Binder variants against an AbiEii/AbiGii family nucleotidyl transferase

The target is a nucleotidyl transferase of the AbiEii/AbiGii toxin family from Verrucomicrobiota, possibly just one domain of the protein.

Target sequence: MIPTPIRQVLSTIRKHQVQALLMGGQACVFYGAAQFSKDVDLAVLADTGNYTRLLAALDELGARRIAVPRFDPAVLARGHAVHFRCRAEGVQGLRVDIMTRLRDLPDVQTMWDRRTTIADEDGNVFELLAVEDLVQAKKTQREKDWPVISALVEGHFRKFQREPTSARVHFWLRESRTPERLCQLVSGFPSEAQVVLRDRPLLAQAFQGDLETLRAALDAEVRAEQAKDRAYWEPLRRELETFRREELQGGTGTGIGG

Starting minibinder: GYDPNSPPNAYDDARLENPADPSKSKYLAVPINLSHPLQDIISYIIERIRAYDPDGVYTDEQLRAMLEEFFAGDDFSADGDSDYKYRF

Here is the predicted structure of the unmutated complex.
Amino acid sequence: MIPTPIRQVLSTIRKHQVQALLMGGQACVFYGAAQFSKDVDLAVLADTGNYTRLLAALDELGARRIAVPRFDPAVLARGHAVHFRCRAEGVQGLRVDIMTRLRDLPDVQTMWDRRTTIADEDGNVFELLAVEDLVQAKKTQREKDWPVISALVEGHFRKFQREPTSARVHFWLRESRTPERLCQLVSGFPSEAQVVLRDRPLLAQAFQGDLETLRAALDAEVRAEQAKDRAYWEPLRRELETFRREELQGGTGTGIGG
Amino acid sequence: GYDPNSPPNAYDDARLENPADPSKSKYLAVPINLSHPLQDIISYIIERIRAYDPDGVYTDEQLRAMLEEFFAGDDFSADGDSDYKYRF
């Protein structure tokens, strides 16, 4: 069976020994939290050897940069993504996005050490952000992303609820966006919930069983996180506008040489 | 209508649930060209899903609603892909 274009990209990345972690919508699909995806989003180790291997893999895929910024380690280190579109047979038109830094997450080496490795029925192996890291990365300004976060946490709870380690309980308490689940969690793990309450005030409503106030507090949490994400991206967005202007000048003159 | 001979510039990669055994979910990638009207793109994806998985658990109406939400807020202009906006 011919693998899907996304699986072909991931297989090529692995063949070239690139340290890359799948994130974004396709990772959410693999965790069962989303039904559809149209891009390959990768968090890659910010290392010269890894970049050399990554560029070789992208070359095999016929990948070309389709927007600003250019592939530049300093630009990636500031939190930008670099965007490619594949042209090789079987992957023509597929977007691949590369990042090395993610808002409020540790470096890629740290995320690599705690990654999720999965295999499909054909024996293909994929390296994904752990669900805890993917949840943080998915806290975007897009309204449609927040139900996906809830689905990721619910899926993790269903998978591990019979093996509730301290780390898993703290994760569910910090990140669940399901009102009834939160009430269940604070009842079942009250000592852990009291610790998490210091950093997540809405657990007070979960202790009280006040579902309506809890839903309102969850929405307020989304608004606060969206404001943080907007502030994070604002200087980067301005930098992208500068890069676009520079590319237009370079495309109409000798700006590259100047 | 949607022209299936148009050169692809994107893919819709779908996870098709198997409710009896979620580990046996199937995956289908549909090559698409985003220059078509959104509803034509969605109808084409649904047709491709139906051909691949005729016994799937979702109705066409459910698939359309899910795809409408998936594409919601995306900018499909030729050079105005989602990466010029707040993303991730």

All structures and binding changes here come from computer prediction, and none was measured in the lab.

1. Ile49, in the binder's first helix, only grazes the target's Phe36. Does changing Ile49 to Ser weaken predicted binding? Yes, greatly, so the starting design stays. The variant cannot be placed reliably on the target. So slight a contact hardly explains the loss; a small polar side chain may instead undermine the binder's own hydrophobic packing.

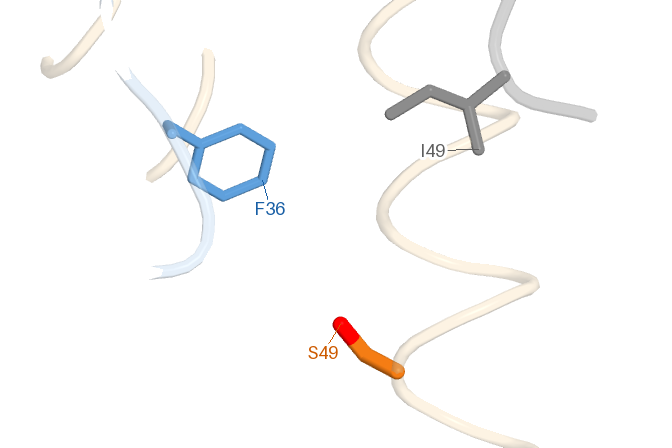
Ile49 to Ser is overlaid on the earlier pose near target Phe36, with the old side chain gray, the new one orange and the target blue. The close-ups each come from a single predicted structure, whose polar contacts are dashed; some don't hold up in repeat predictions, and the text doesn't count them.

2. Leu67, in the binder's second helix, rests against the target's Phe36. Is the binder predicted to bind better with Leu67 to Arg? No, far worse, and the change is dropped. No dependable complex emerges. Leucine is a natural partner for an aromatic ring, whereas arginine probably brings a charge that is costly to bury there.

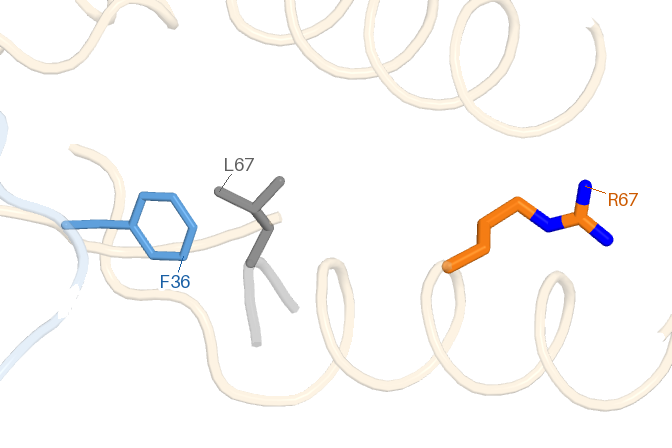
Leu67 to Arg is overlaid on the earlier pose beside target Phe36.

3. Ala29, in the binder's second strand, sits against the target's Thr4 and Pro5. Is modelled binding better after Ala29 to Ile, or not? It is much worse, so alanine stays. The variant's position is uncertain, but a plausible reading is that a space suited to a methyl group cannot take a larger, branched side chain.

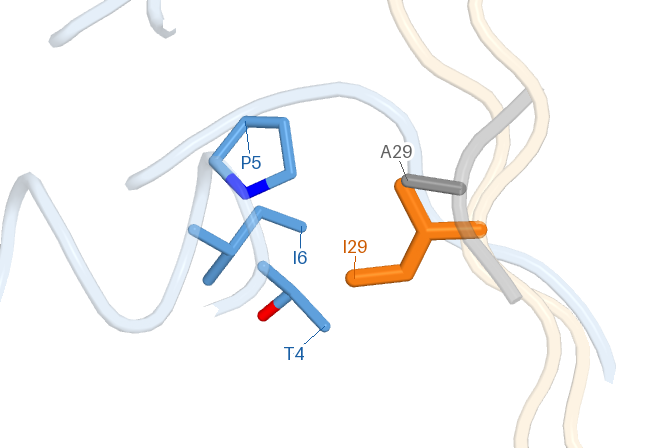
Ala29 to Ile is shown with target Thr4, Pro5 and Ile6.

4. In the binder's second helix, Met66 contacts the target's Gln35 and Phe36, while Glu69 brushes its Lys144. Do Met66 to Thr and Glu69 to Tyr make a weaker binder? Yes, a far weaker one by prediction, and neither is kept. There is no trustworthy structure to inspect. Threonine is shorter than methionine and less suited to helices, which may matter, but either change could be responsible.

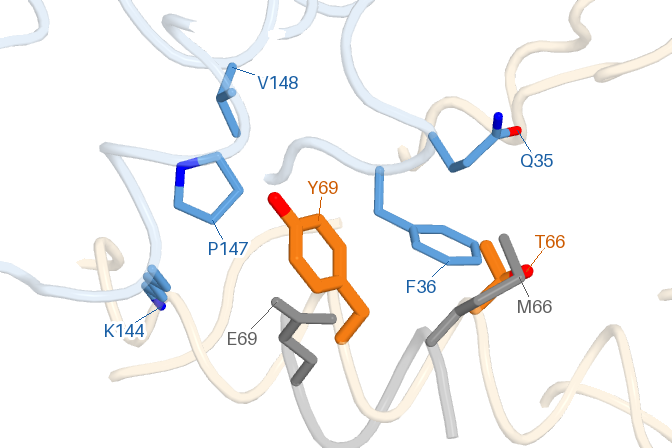
Met66 to Thr and Glu69 to Tyr are overlaid on the earlier pose near target Gln35, Phe36 and Lys144.

5. The binder's Met66 lies against target Gln35 and Phe36, and its loop residue Tyr84 against target Ala67. Does it bind better with Met66 to Ser and Tyr84 to Gln? No, predicted binding is far worse, and the pair is set aside. The binding arrangement is unresolved. Both changes remove nonpolar surface, so lost packing is a likely cause, though their effects cannot be separated.

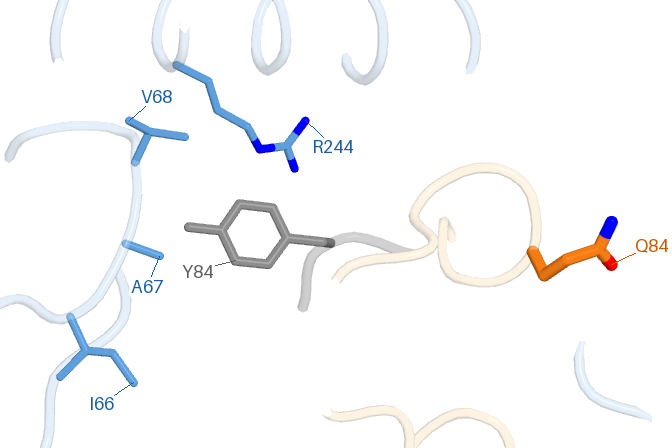
Tyr84 to Gln is overlaid on the earlier pose near target Ile66, Ala67, Val68 and Arg244.

6. Tyr27, in the binder's second strand, leans on the target's Val29. Is computed binding better after Tyr27 to Leu, or not? It is worse, so tyrosine remains. Leucine's contacts cannot be assigned reliably. Hydrophobic character alone seems insufficient here, and the reach or flat face of the ring may count.

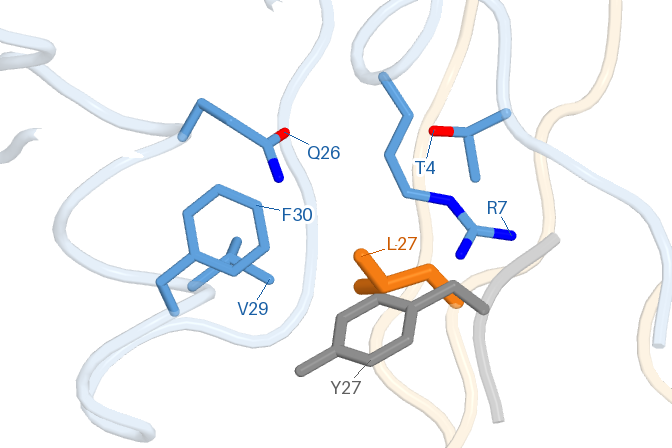
Tyr27 to Leu is shown with target Thr4, Arg7, Gln26, Val29 and Phe30.

7. Phe70, in the binder's second helix, nestles against target Phe36, Ser37 and Lys38, and its backbone hydrogen-bonds to target Lys144. Would Phe70 to Tyr be expected to weaken binding? Yes, severely, and it is not carried forward. No convincing pose results. Tyrosine adds only a hydroxyl, which suggests that the site lacks either room or a polar partner for it.

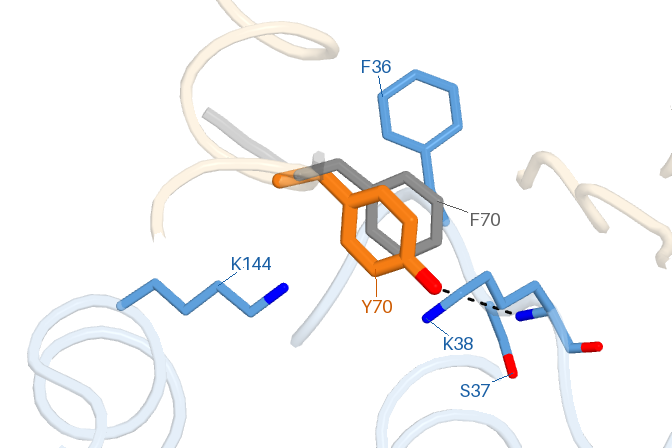
Phe70 to Tyr is shown with target Phe36, Ser37, Lys38 and Lys144.

8. The target's Arg85 hydrogen-bonds to the backbone of Asn9, in the binder's first strand, and forms a salt bridge with Asp81, in a binder loop. Does the binder do better with Asn9 to Asp and Asp81 to Phe? No, it is predicted to bind far worse, and both are discarded. Its placement is unreliable. Phenylalanine cannot form the salt bridge, but the new charge at position 9 could also contribute.

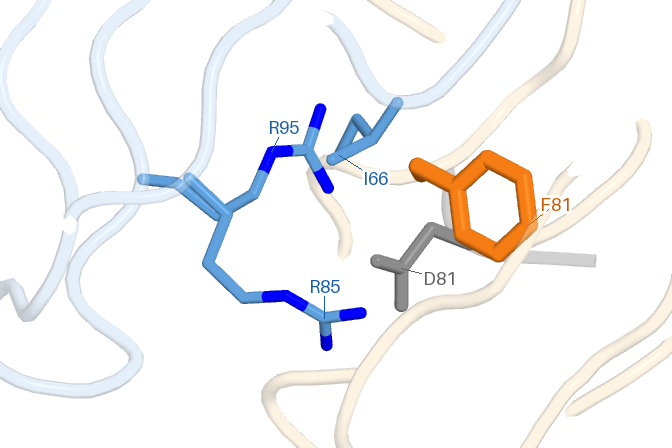
Asp81 to Phe is shown with target Ile66, Arg85 and Arg95.

9. The binder's Met66 touches target Gln35 and Phe36, while its loop residue Arg87 both packs against and hydrogen-bonds to target His83. Is predicted binding better after Met66 to Trp and Arg87 to Glu, or not? It is worse, and neither is adopted. The complex is too uncertain to show new contacts. Crowding by tryptophan, the reversed charge, or both could explain the decline.

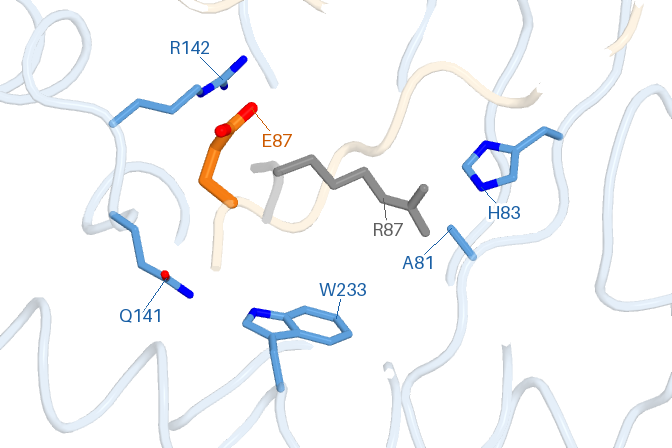
Arg87 to Glu is shown with target Ala81, His83, Gln141, Arg142 and Trp233.

10. The binder's Tyr27 meets target Val29, and the backbone of its loop residue Ala72 hydrogen-bonds to target Lys144. Do Tyr27 to Gly and Ala72 to Ile weaken modelled binding? Yes, by a wide margin, leaving the start as the best design so far. No clear binding mode appears. Glycine removes the ring and may loosen the strand, in keeping with the leucine result, although Ile72 may do harm too.

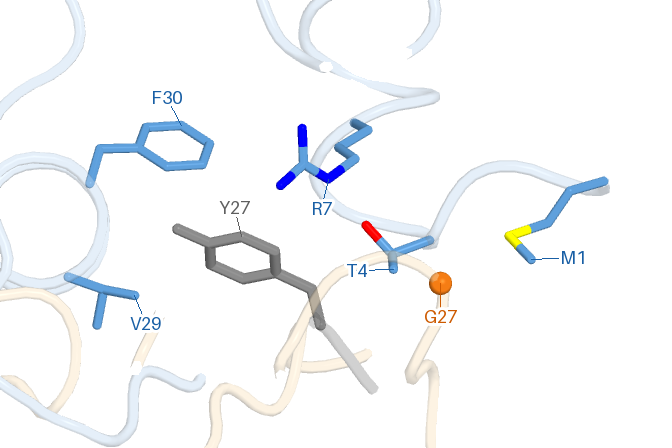
Tyr27 to Gly is overlaid on the earlier pose near target Thr4, Arg7, Val29 and Phe30.

11. Glu17, in a binder loop, hydrogen-bonds to the target's Gln35. Is the binder expected to bind better with Glu17 to Ala? No, far worse, so glutamate is retained. The variant has no well-defined place on the target. Alanine gives up both a charge and the hydrogen bond, but that contact alone does not readily explain so large a drop.

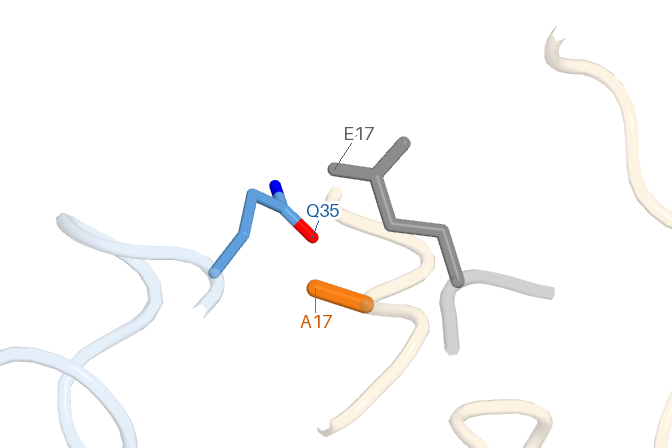
Glu17 to Ala is overlaid on the earlier pose beside target Gln35.

12. Asp13, in the binder's first strand, touches target Ile6, hydrogen-bonds to target Gln26 and pairs backbone to backbone with target Ser37. Is predicted binding better after Asp13 to Glu, or not? Better, yes, and this becomes the best design so far. Glu13 keeps the Gln26 and Ser37 bonds and trades Ile6 for packing and a hydrogen bond with target Thr4. The longer side chain may fit this spot better. The whole binder also shifts, however, parting its Tyr11 from packing against target Gln92, its Glu17 from target Gln35 and its Phe88 from target Trp233.

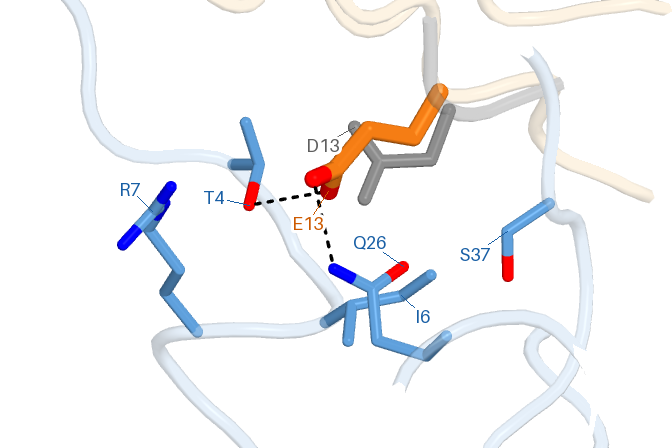
Asp13 to Glu is shown with target Thr4, Ile6, Arg7, Gln26 and Ser37.

13. With Glu13 in place, the binder's loop residue Asp79 just skims the target's Ile66. Does Asp79 to Glu make a weaker binder? Not weaker, just about equivalent in the prediction, so Asp79 stays. Glu79 makes the same glancing contact, probably too peripheral for extra length to matter. The hydrogen bond from binder Glu17 to target Gln35 returns without evident benefit.

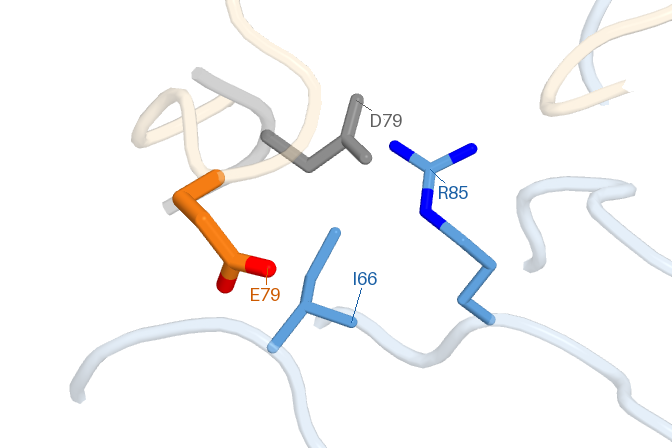
Asp79 to Glu is shown with target Ile66 and Arg85.

14. In the best design so far, Asp12 of the first strand makes only faint contact with target Phe36 and Ser37. Does the binder bind better with Asp12 to Val? Yes, computed binding improves, and Val12 is carried forward with Glu13. Valine packs against Phe36. It likely helps by putting a nonpolar group beside the ring in place of a charge, and its branched shape also suits a strand.

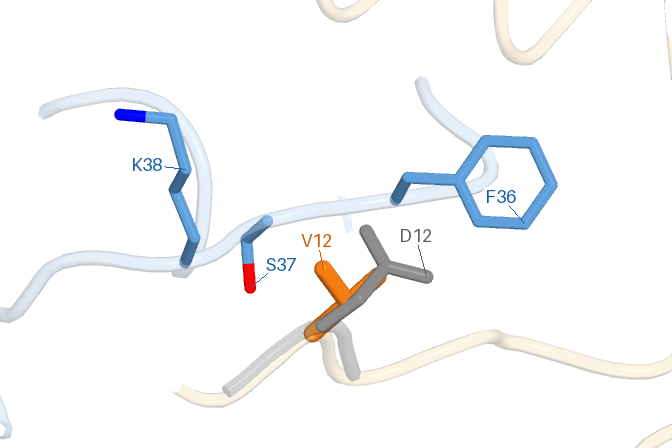
Asp12 to Val is shown with target Phe36, Ser37 and Lys38.

15. In that same strand, binder Tyr11 contacts target Pro5 and Val91. Binder Glu13 now touches the target's Thr4, hydrogen-bonds to its Thr4 and Gln26, forms a salt bridge with its Arg7 and pairs with its Ser37 backbone. Is modelled binding better after Tyr11 to Trp and Glu13 to Ile, or not? It is better, and both are kept. Trp11 spreads over target Pro5, Val91, Gly93 and Leu94 and hydrogen-bonds to the backbone of target Gln92. Ile13 gives up the polar side-chain bonds, settles against target Ile6 and preserves the Ser37 pairing. As the binder shifts, its Pro8 meets target Gln92 and its Tyr27 leaves target Arg7 for Pro3 and Phe30, while its Ala29 loses target Thr4 and its Phe70 loses the bond to target Lys144. Broader nonpolar packing may explain the gain, but neither change can be credited alone.

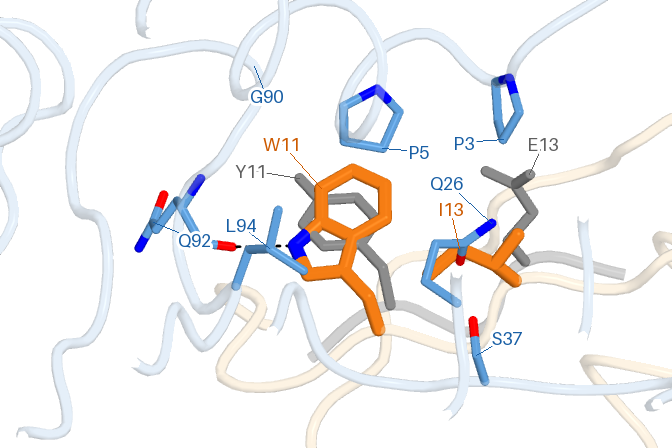
Tyr11 to Trp and Glu13 to Ile are shown with target Pro5, Gln26, Ser37, Gln92 and Leu94.

The best design overall is variant 15, which differs from the start by Trp11, Val12 and Ile13. It is predicted to bind far better than the start, with a confidently modelled interface.

Final sequence: GYDPNSPPNAWVIARLENPADPSKSKYLAVPINLSHPLQDIISYIIERIRAYDPDGVYTDEQLRAMLEEFFAGDDFSADGDSDYKYRF

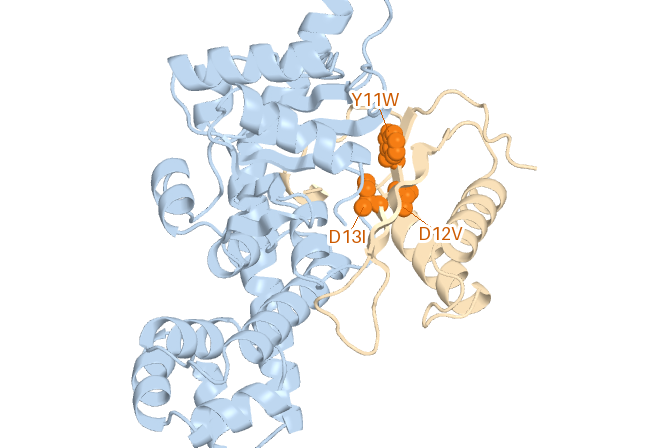
The final complex has the target in pale blue, the binder in pale orange and the changed side chains Trp11, Val12 and Ile13 as orange spheres.

The predictions favor a binder whose first strand pairs with the target's backbone, through binder positions 13 and 15 to target Ser37 and Gln35, and carries nonpolar side chains. Valine suits position 12, and a large aromatic at 11 combined with isoleucine at 13 covers target Pro5, Ile6, Val91 and Leu94. The target's Phe36 is a hub for hydrophobic packing, surrounded by binder Val12, Ala14, Met66, Leu67 and Phe70. On the binder's second strand, the preference is for an aromatic ring at 27 and a small side chain at 29.

In the binder, the predictions argue against serine at 49, arginine at 67, an added hydroxyl at 70 and extra bulk at 29. Glu17 is worth keeping, although its contacts do not show why. Met66 is also safest left alone, with the caution that every replacement for it comes paired with another change.